User: The target is a putative endonuclease from Flavobacteriaceae: MKSSFVYILTNTYRTTFYIGVTSDLKKRITEHIEGFGSAFIKRYNLKDLIFFEEFSNINQTIEREKQLKNWHREWKLNLIREQNPSLSTLII

The starting antibody Fv, numbered sequentially along each chain: VH: QVQLVQSGAEVKKPGSSVKVSCKASGGSINGDYVSWVRQAPGQGLEWMGGILPIFGTANYAQKFQGRVTITADESTSTAYMELSSLRSEDTAVYYCARVRDYDDGSPFTYLHGFDIWGQGTTVTVSS VL: QSALTQPASVSASPGQSITISCTGTSSDVRISDDVSWYQQHPGKAPKLLIFDVSKRASGVSHRFSGSKSGNTASLTISGLQAEDEADYYCASFAGKEPWVFGTGTKVTVL

Predicted complex (target, then binder):
């Protein structure tokens, strides 16, 4: 079984949120912390993991990412709150 | 359209505290980022802190850390700012203002400016 | 608290154009792509004019425009009118805090 993840990053102030997909969440978060990643992630210093979902294949993960990107803001916030009501940084 | 209605003017003695409310009407602020901004007489705007009410976690400007507490009550769509250990230099108009996202997909942000402001609350600190 | 630098005042006659600068002061107080501009008449709350450097808020006249070059953002008011006489503030993400305001600019219409 090959794991795949949808995840959400934020900044220290929780004012900017980024939705991403990866096959190796721990490696990907390490890359963000070390300053490797998209121009947007680097510009806003998005290093704090606050949400993730695991899937058994990449196609499900890509479809979930597309779904989340099309949701109303409040629906995305409620999804995060269900799993992480304190909006704390998740340690993996 | 959402409007932000603040509590009335207050006169306070040095060393006391003040708590200002900011109630949304015509909609909700629970999905918005709500900030507090003050303006001393003849002075500019100064960001004090803000909160994302759905999570209840606040950010504070370093200058006010330890003296300001920002909270929200999701059920009433109301934000609060409490400033303690008041001094004469805390005399100012205190505004609440919200930041709402514009639909960017991903990322999504609270960076697009303060689009709705409360009417302001004058706090006067005098001995 | 650190502030973005603006000129203290600018004046011009009706019909003229003016430009107000807003400049970052250090690596920790910088101009970003989230610059916003506010108009404040005496005794009133600030009103959002421009966000994201150059986007006009709903209902704001096309006479107001924004731009950015390097560490300086600019607000331009064309076709200056009497009601434009007010204080103007920029704001931006500053790096150390979510928001930093500019020092403010008083616009006088002659």
């Amino acid at each position: 079984m090959k794991s795949s993840f949808v995840y959400i990053l934020t900044n220290t102030y929780r004012t900017t949120f980024y939705i991403g997909v990866t096959s190796d969440l721990k490696k990907r978060i390490t890359e963000h912390i070390e300053g490797f990643g998209s121009a947007f992630i680097k510009r806003y210093n998005l290093k704090d993991l606050i949400f993730f979902e695991e899937f058994s294949n990449i196609n499900q993960t890509i479809e979930r990412e597309k779904q989340l990107k099309n949701w109303h803001r409040e629906w995305k916030l409620n999804l995060i709150r269900e799993q992480n009501p304190s909006l704390s940084t998740l340690i993996i | 359209q959402v409007q932000l209605v603040q509590s009335g003017a207050e006169v306070k003695k040095p060393g006391s505290s003040v708590k200002v409310s900011c109630k949304a009407s015509g909609g909700s602020i629970n999905g918005d980022y709500v900030s507090w901004v003050r303006q001393a007489p003849g002075q500019g705007l100064e960001w004090m802190g803000g909160i994302l009410p759905i999570f209840g976690t606040a950010n504070y400007a370093q200058k006010f850390q330890g003296r300001v507490t920002i909270t929200a009550d999701e059920s009433t769509s109301t934000a609060y700012m409490e400033l303690s250990s008041l001094r004469s230099e805390d005399t100012a108009v205190y505004y609440c203002a919200r930041v709402r996202d514009y639909d960017d997909g991903s990322p999504f942000t609270y960076l697009h400016g303060f689009d709705i402001w409360g009417q302001g609350t004058t706090v006067t600190v005098s001995s | 608290q650190s502030a973005l630098t603006q000129p203290a005042s600018v004046s011009a006659s009706p019909g003229q154009s003016i430009t107000i600068s807003c400049t970052g002061t250090s690596s920790d107080v910088r101009i970003s792509d989230d610059v916003s501009w506010y108009q404040q008449h005496p005794g009133k709350a600030p009103k959002l004019l421009i966000f994201d450097v150059s986007k006009r808020a709903s209902g704001v006249s096309h006479r107001f425009s924004g731009s950015k070059s390097g560490n300086t953002a600019s607000l331009t008011i064309s076709g200056l009118q009497a009601e434009d006489e007010a204080d103007y503030y920029c704001a931006s993400f500053a790096g150390k805090e979510p928001w930093v305001f500019g020092t403010g600019t008083k616009v006088t219409v002659l």

Advisor: All structures and outcomes here are computed, not measured, with each effect coming from a comparison of predicted interfaces.

User: Is the antibody predicted to bind better with VH Y33L?

Advisor: No, about the same. VH Tyr33 rests against the target's Thr15. Leucine only grazes it, but VH Leu111 picks up that contact, which may compensate. The starting design remains the template.

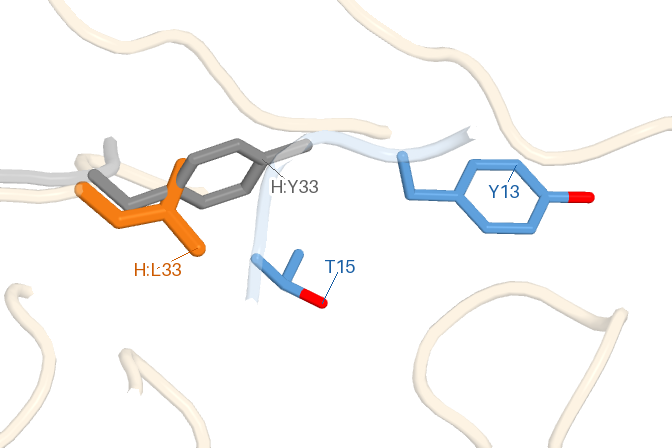
VH Y33L near target Tyr13 and Thr15, with the old side chain gray, the new one orange and target residues blue. In every panel, a dashed line is a polar contact in that particular model; the text goes by what most predictions agree on, which may be fewer bonds.

User: Does VL D34V weaken or strengthen predicted binding?

Advisor: Neither; it's steady. VL Asp34 has no consistent target contact here, and valine just brushes the target's Tyr44, so little is traded. The template keeps aspartate.

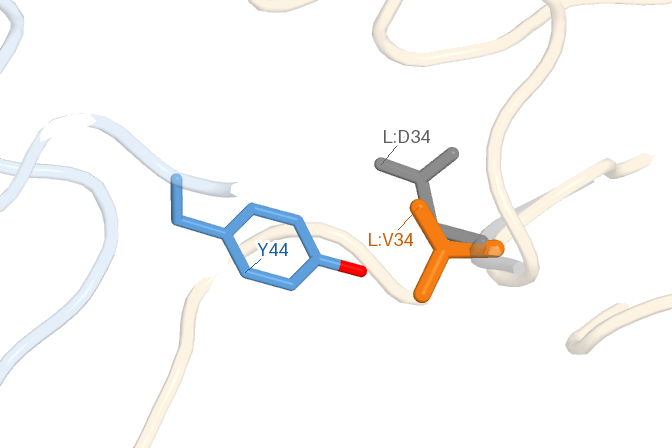
VL D34V beside target Tyr44.

User: Would VH Y110I with VL D33L tighten or loosen the modelled grip?

Advisor: Loosen it. Tyr110, in CDR-H3, makes a backbone hydrogen bond with target Thr15 and packs against Thr15, Phe17 and Arg73; isoleucine merely skims Thr16. VL Leu33 touches target Arg43 but cannot form aspartate's salt bridge. Hydrogen bonds to target Tyr13 and Lys76 also disappear. Either mutation could be responsible, and neither is kept.

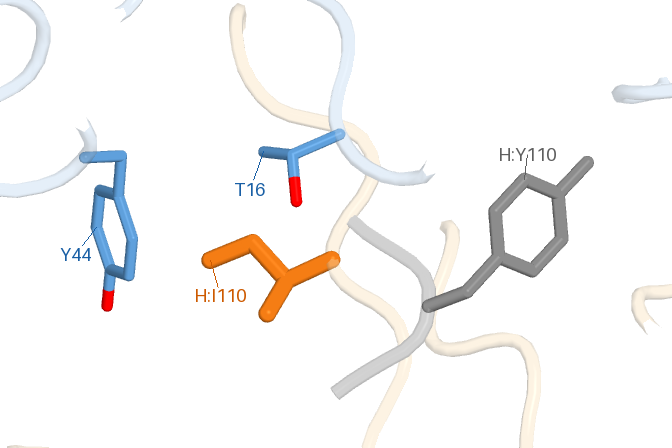
VH Y110I near target Thr16 and Tyr44, with the old binder laid onto the new pose.

User: Relative to the template, would VH F55D be expected to raise or lower binding?

Advisor: Lower it sharply, leaving no reliable pose. Phe55, in CDR-H2, sits against target Leu77, Ile80, Arg81 and Leu87. A small, charged side chain is probably a poor match for that mostly hydrophobic patch.

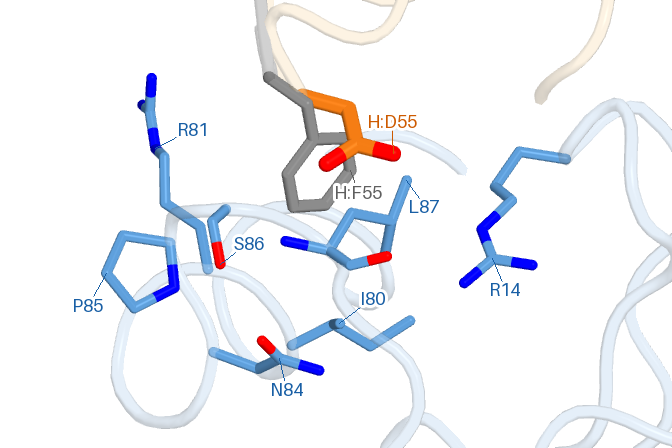
VH F55D near target Ile80, Arg81 and Leu87, with the variant laid onto the earlier pose.

User: Is the combination of VH Y33G, N59S and T109V a predicted gain in affinity?

Advisor: No, it greatly reduces predicted affinity. In the template, Tyr33 contacts target Thr15, Asn59 hydrogen-bonds to the Tyr13 backbone, and Thr109 lies against Thr16. The variant cannot be placed with confidence, so the loss cannot be traced to one mutation.

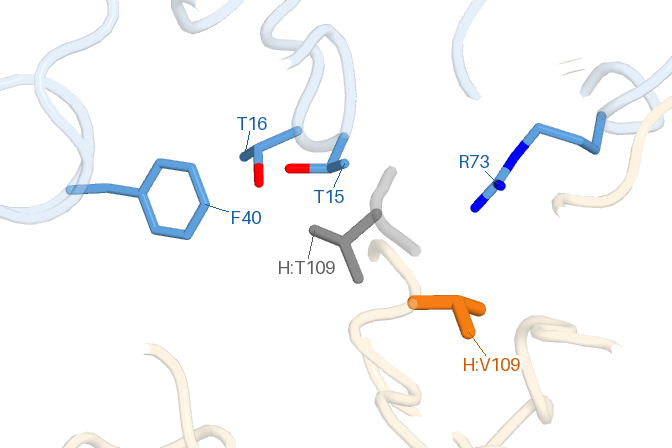
VH T109V near target Thr15 and Thr16, with the variant laid onto the earlier pose.

User: Does VH F108K reduce predicted binding?

Advisor: Yes, severely, and no dependable pose emerges. Phe108 pairs its backbone with target Phe17 and packs against Phe17, Ile19, Arg73 and Lys76. Lysine removes the ring and would bring positive charge near two basic residues, both plausible costs.

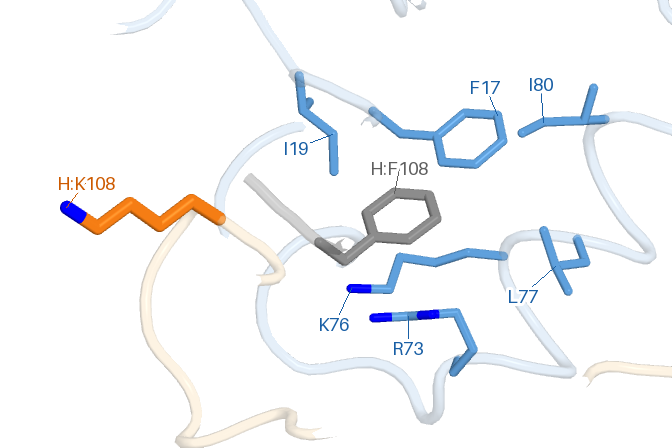
VH F108K among target Phe17, Ile19, Arg73 and Lys76, with the variant laid onto the earlier pose.

User: Does a variant with VH N30K, VH F108Y and VL D33R bind better in the model?

Advisor: No, much worse, and its placement is uncertain. VH Asn30 only grazes target Glu74 in the template. Tyr108 adds a hydroxyl to a closely packed ring, while VL Arg33 reverses the charge that paired with target Arg43. Their separate effects are unknown.

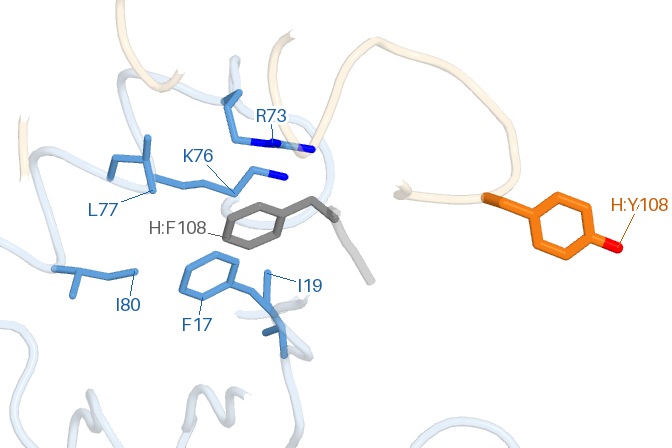
VH F108Y near target Phe17, Ile19 and Lys76, with the variant laid onto the earlier pose.

User: Is VH F55Y expected to weaken or strengthen binding?

Advisor: It weakens predicted binding greatly. Tyrosine keeps the contact with target Leu87 but loses Leu77, Ile80 and Arg81. The site seems unable to accommodate the extra hydroxyl, so being aromatic is not enough.

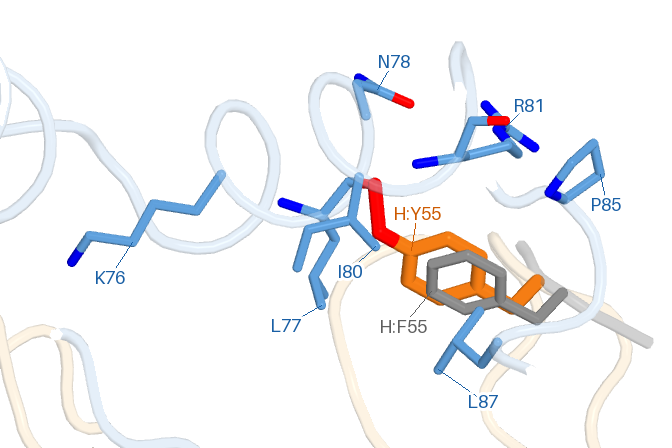
VH F55Y near target Leu77, Ile80, Arg81 and Leu87.

User: Would VH F55A tighten or loosen the predicted hold?

Advisor: Loosen it, though less than tyrosine does. Alanine gives up the ring's packing and only brushes target Pro85, Ser86 and Leu87. Leaving the site underfilled may cost less than filling it with a mismatched group.

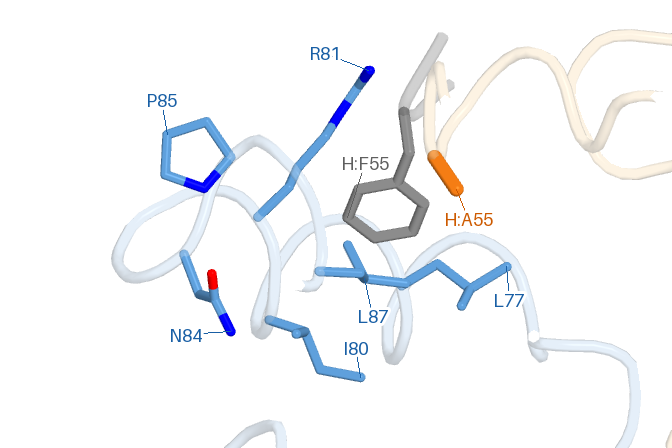
VH F55A near target Ile80, Pro85 and Leu87.

User: Would VH N30H, VH F55I and VL D33E together be expected to raise or lower binding?

Advisor: Lower it, by a lot. His30 gains a hydrogen bond to target Glu74, but Ile55 retains only Leu87 of phenylalanine's partners. VL Glu33 loses the salt bridge to target Arg43, and the one between VH Glu74 and target Arg81 also breaks. The result fits the sensitivity of position 55, without isolating it.

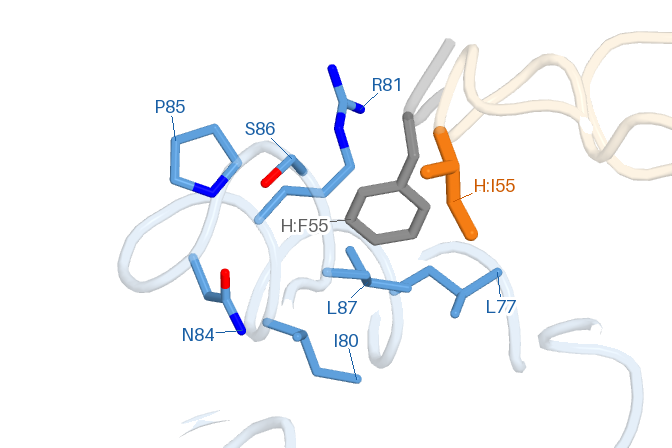
VH F55I near target Leu77, Arg81 and Leu87.

User: Do VH L52M and F55V bring a gain in computed affinity?

Advisor: No, it falls steeply, with no trustworthy pose. Leu52 lightly touches target Arg14, Phe17 and Leu87 in the template. Valine probably cannot cover the surface that Phe55 does, though methionine may contribute too. The template is still the starting design.

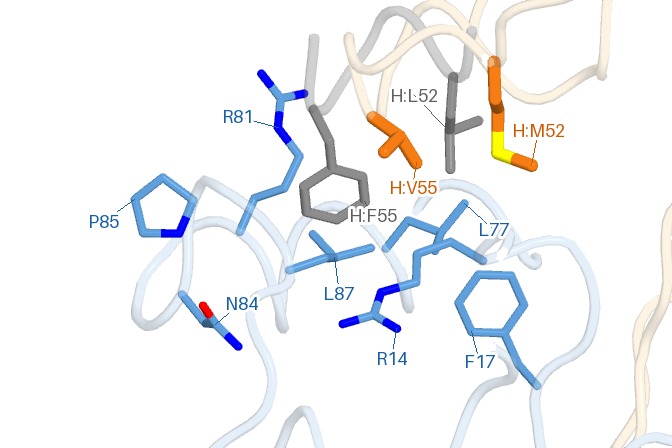
VH L52M and F55V near target Phe17, Leu77 and Leu87.

User: Is VH N30S predicted to reduce binding?

Advisor: No, it increases it. Asparagine and the smaller serine both make only glancing contact with target Glu74 from CDR-H1, so the contacts don't explain the gain. This variant becomes the template.

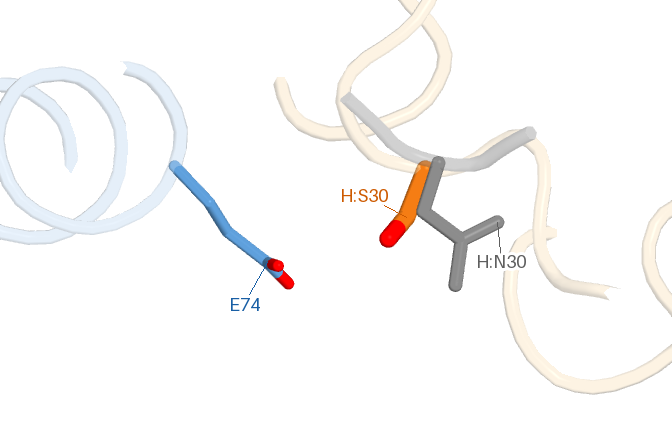
VH N30S beside target Glu74.

User: Is modelled binding better with VH S106G and P107H?

Advisor: Yes, better. Ser106 hydrogen-bonds to the backbone of target Ile19, and Pro107 packs against Tyr18 and Phe40. Histidine keeps proline's contacts, adds packing on Ile19 and takes over the hydrogen bond, while the Gly106 backbone bonds to target Lys76. VL Asp34 gains bonds to target Arg43 and Tyr44, although some VH contacts with Tyr13 and Ser86 go. A ring that both packs and hydrogen-bonds may suit this spot, but the credit belongs to the pair, and both join the template.

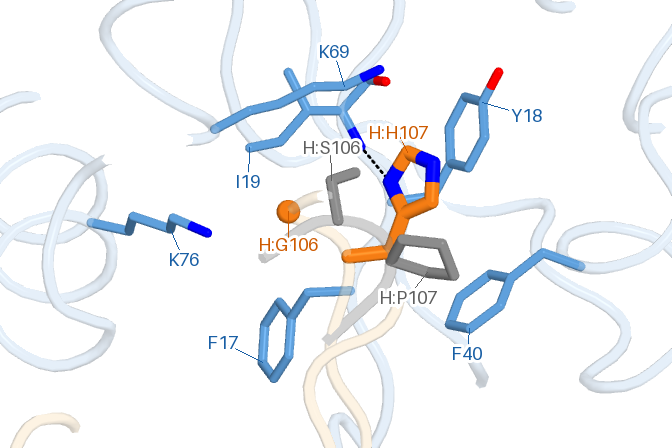
VH S106G and P107H near target Tyr18, Ile19, Phe40 and Lys76.

User: Do VH V99A, VL R30D and VL D33K weaken or strengthen predicted binding?

Advisor: They strengthen it. Neither VH 99 nor VL 30 contacts the target steadily, before or after. VL Asp33 now holds target Arg43 only through a backbone hydrogen bond; lysine keeps that and adds packing, despite its like charge. VL Trp99 gains contact with target Thr15, while VL Asp34 loses its salt bridge. No single cause stands out, and all three are carried forward.

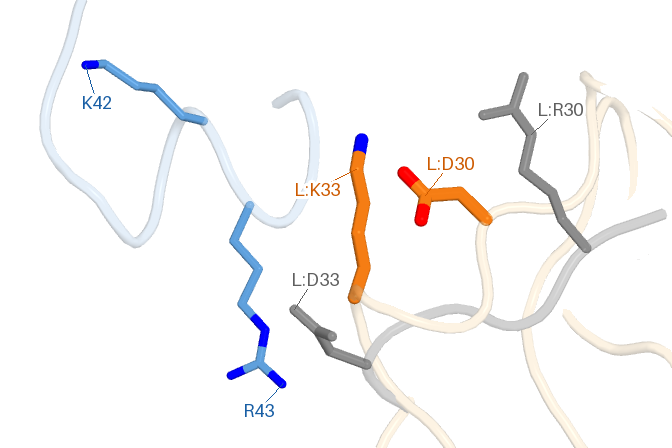
VL R30D and D33K near target Lys42 and Arg43.

User: Would VH F108W tighten or loosen the computed grip?

Advisor: Neither, likely. Tryptophan preserves the backbone bond to target Phe17 and the packing on Phe17, Arg73, Lys76 and Leu77, and adds Ile19. There appears to be room for a larger ring but no reward, so phenylalanine stays.

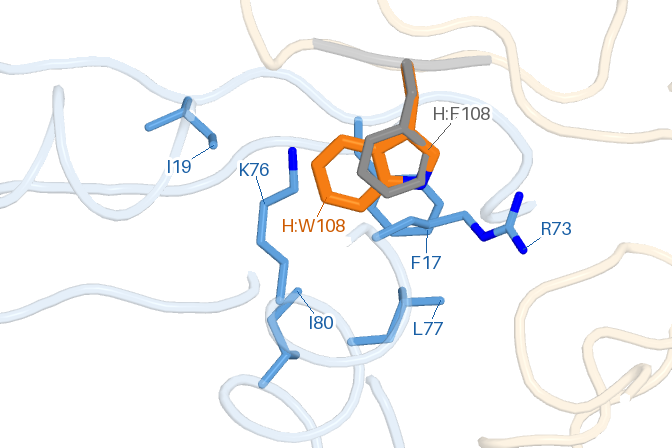
VH F108W among target Phe17, Ile19, Arg73, Lys76 and Leu77.

User: Would VH G105I with Y110T be expected to raise or lower binding?

Advisor: Lower it substantially. Position 105 just grazes target Lys69 either way. Thr110 loses tyrosine's backbone bond to target Thr15 and its packing on Arg73, and VH Gly106 and His107 shed contacts too. As with Y110I, the loop seems to need the tyrosine, though neither variant changes it alone.

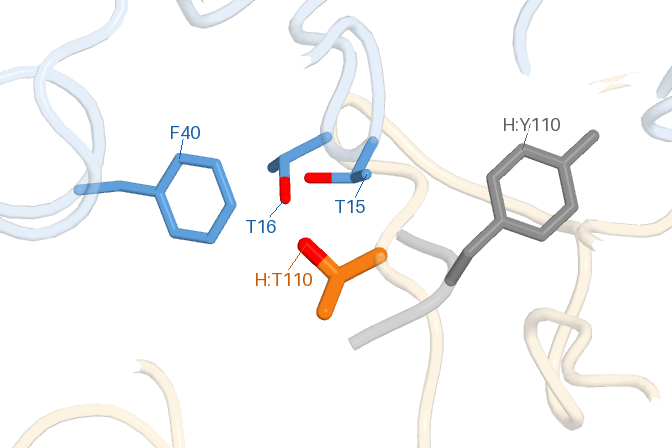
VH Y110T near target Thr15, Thr16 and Phe40, with the old binder laid onto the new pose.

User: Are VH Y102R, VH T109L and VL K33R a predicted affinity gain?

Advisor: No, they reduce predicted affinity. Position 102 swaps a faint contact with target Arg73 for one with Tyr44. Leu109 packs on target Thr16 and Tyr44 but lacks threonine's hydrogen bonds to Thr15 and Thr16. VL Arg33 puts like charge close to target Arg43, whose salt bridge with VL Asp52 is lost. Missing polar bonds and repulsion could both matter, and the template stands.

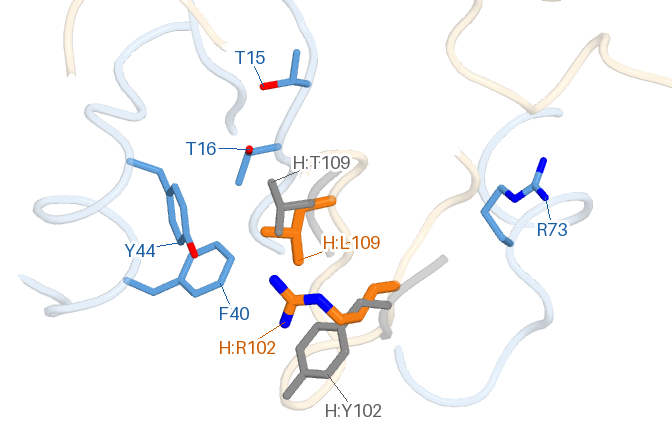
VH Y102R and T109L near target Thr15, Thr16, Tyr44 and Arg73.

User: Which design comes out best, and what does this target want?

Advisor: The best carries VH N30S, V99A, S106G and P107H with VL R30D and D33K. It has a confidently modelled interface and is predicted to bind far better than the start: VH: QVQLVQSGAEVKKPGSSVKVSCKASGGSISGDYVSWVRQAPGQGLEWMGGILPIFGTANYAQKFQGRVTITADESTSTAYMELSSLRSEDTAVYYCARARDYDDGGHFTYLHGFDIWGQGTTVTVSS VL: QSALTQPASVSASPGQSITISCTGTSSDVDISKDVSWYQQHPGKAPKLLIFDVSKRASGVSHRFSGSKSGNTASLTISGLQAEDEADYYCASFAGKEPWVFGTGTKVTVL

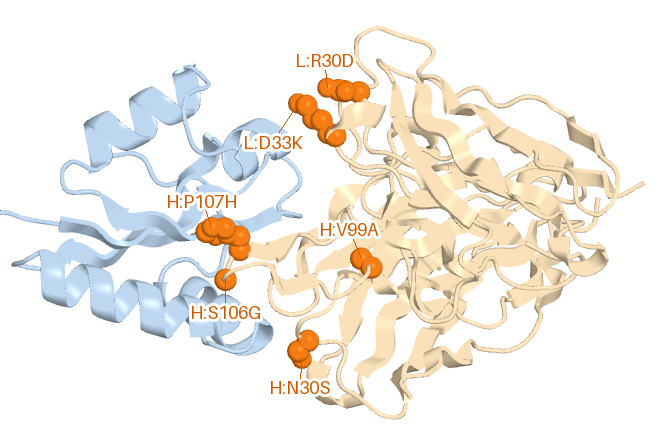
The final complex, with the target pale blue, the binder pale orange and side chains that differ from the start as orange spheres.

The predictions favor phenylalanine at VH 55, against target Leu77, Ile80, Arg81 and Leu87, and phenylalanine or tryptophan at VH 108, beside target Phe17. Around VH 108, they favor Gly106, His107, Thr109 and Tyr110, which hydrogen-bond to target Lys76 and along the stretch from Thr15 to Ile19, though that evidence comes from combined mutations. Serine is preferred to asparagine at VH 30.

The best model also pairs VH Asp101, VH Glu74 and VL Asp52 with target Arg73, Arg81 and Arg43, respectively, while VH Asn59 and CDR-L3 hold target Tyr13. The predictions argue against replacing VH Phe55, even with tyrosine, or putting lysine at VH 108. More tentatively, they disfavor shrinking VH Tyr110, removing the hydroxyl of VH Thr109 and placing arginine at VL 33.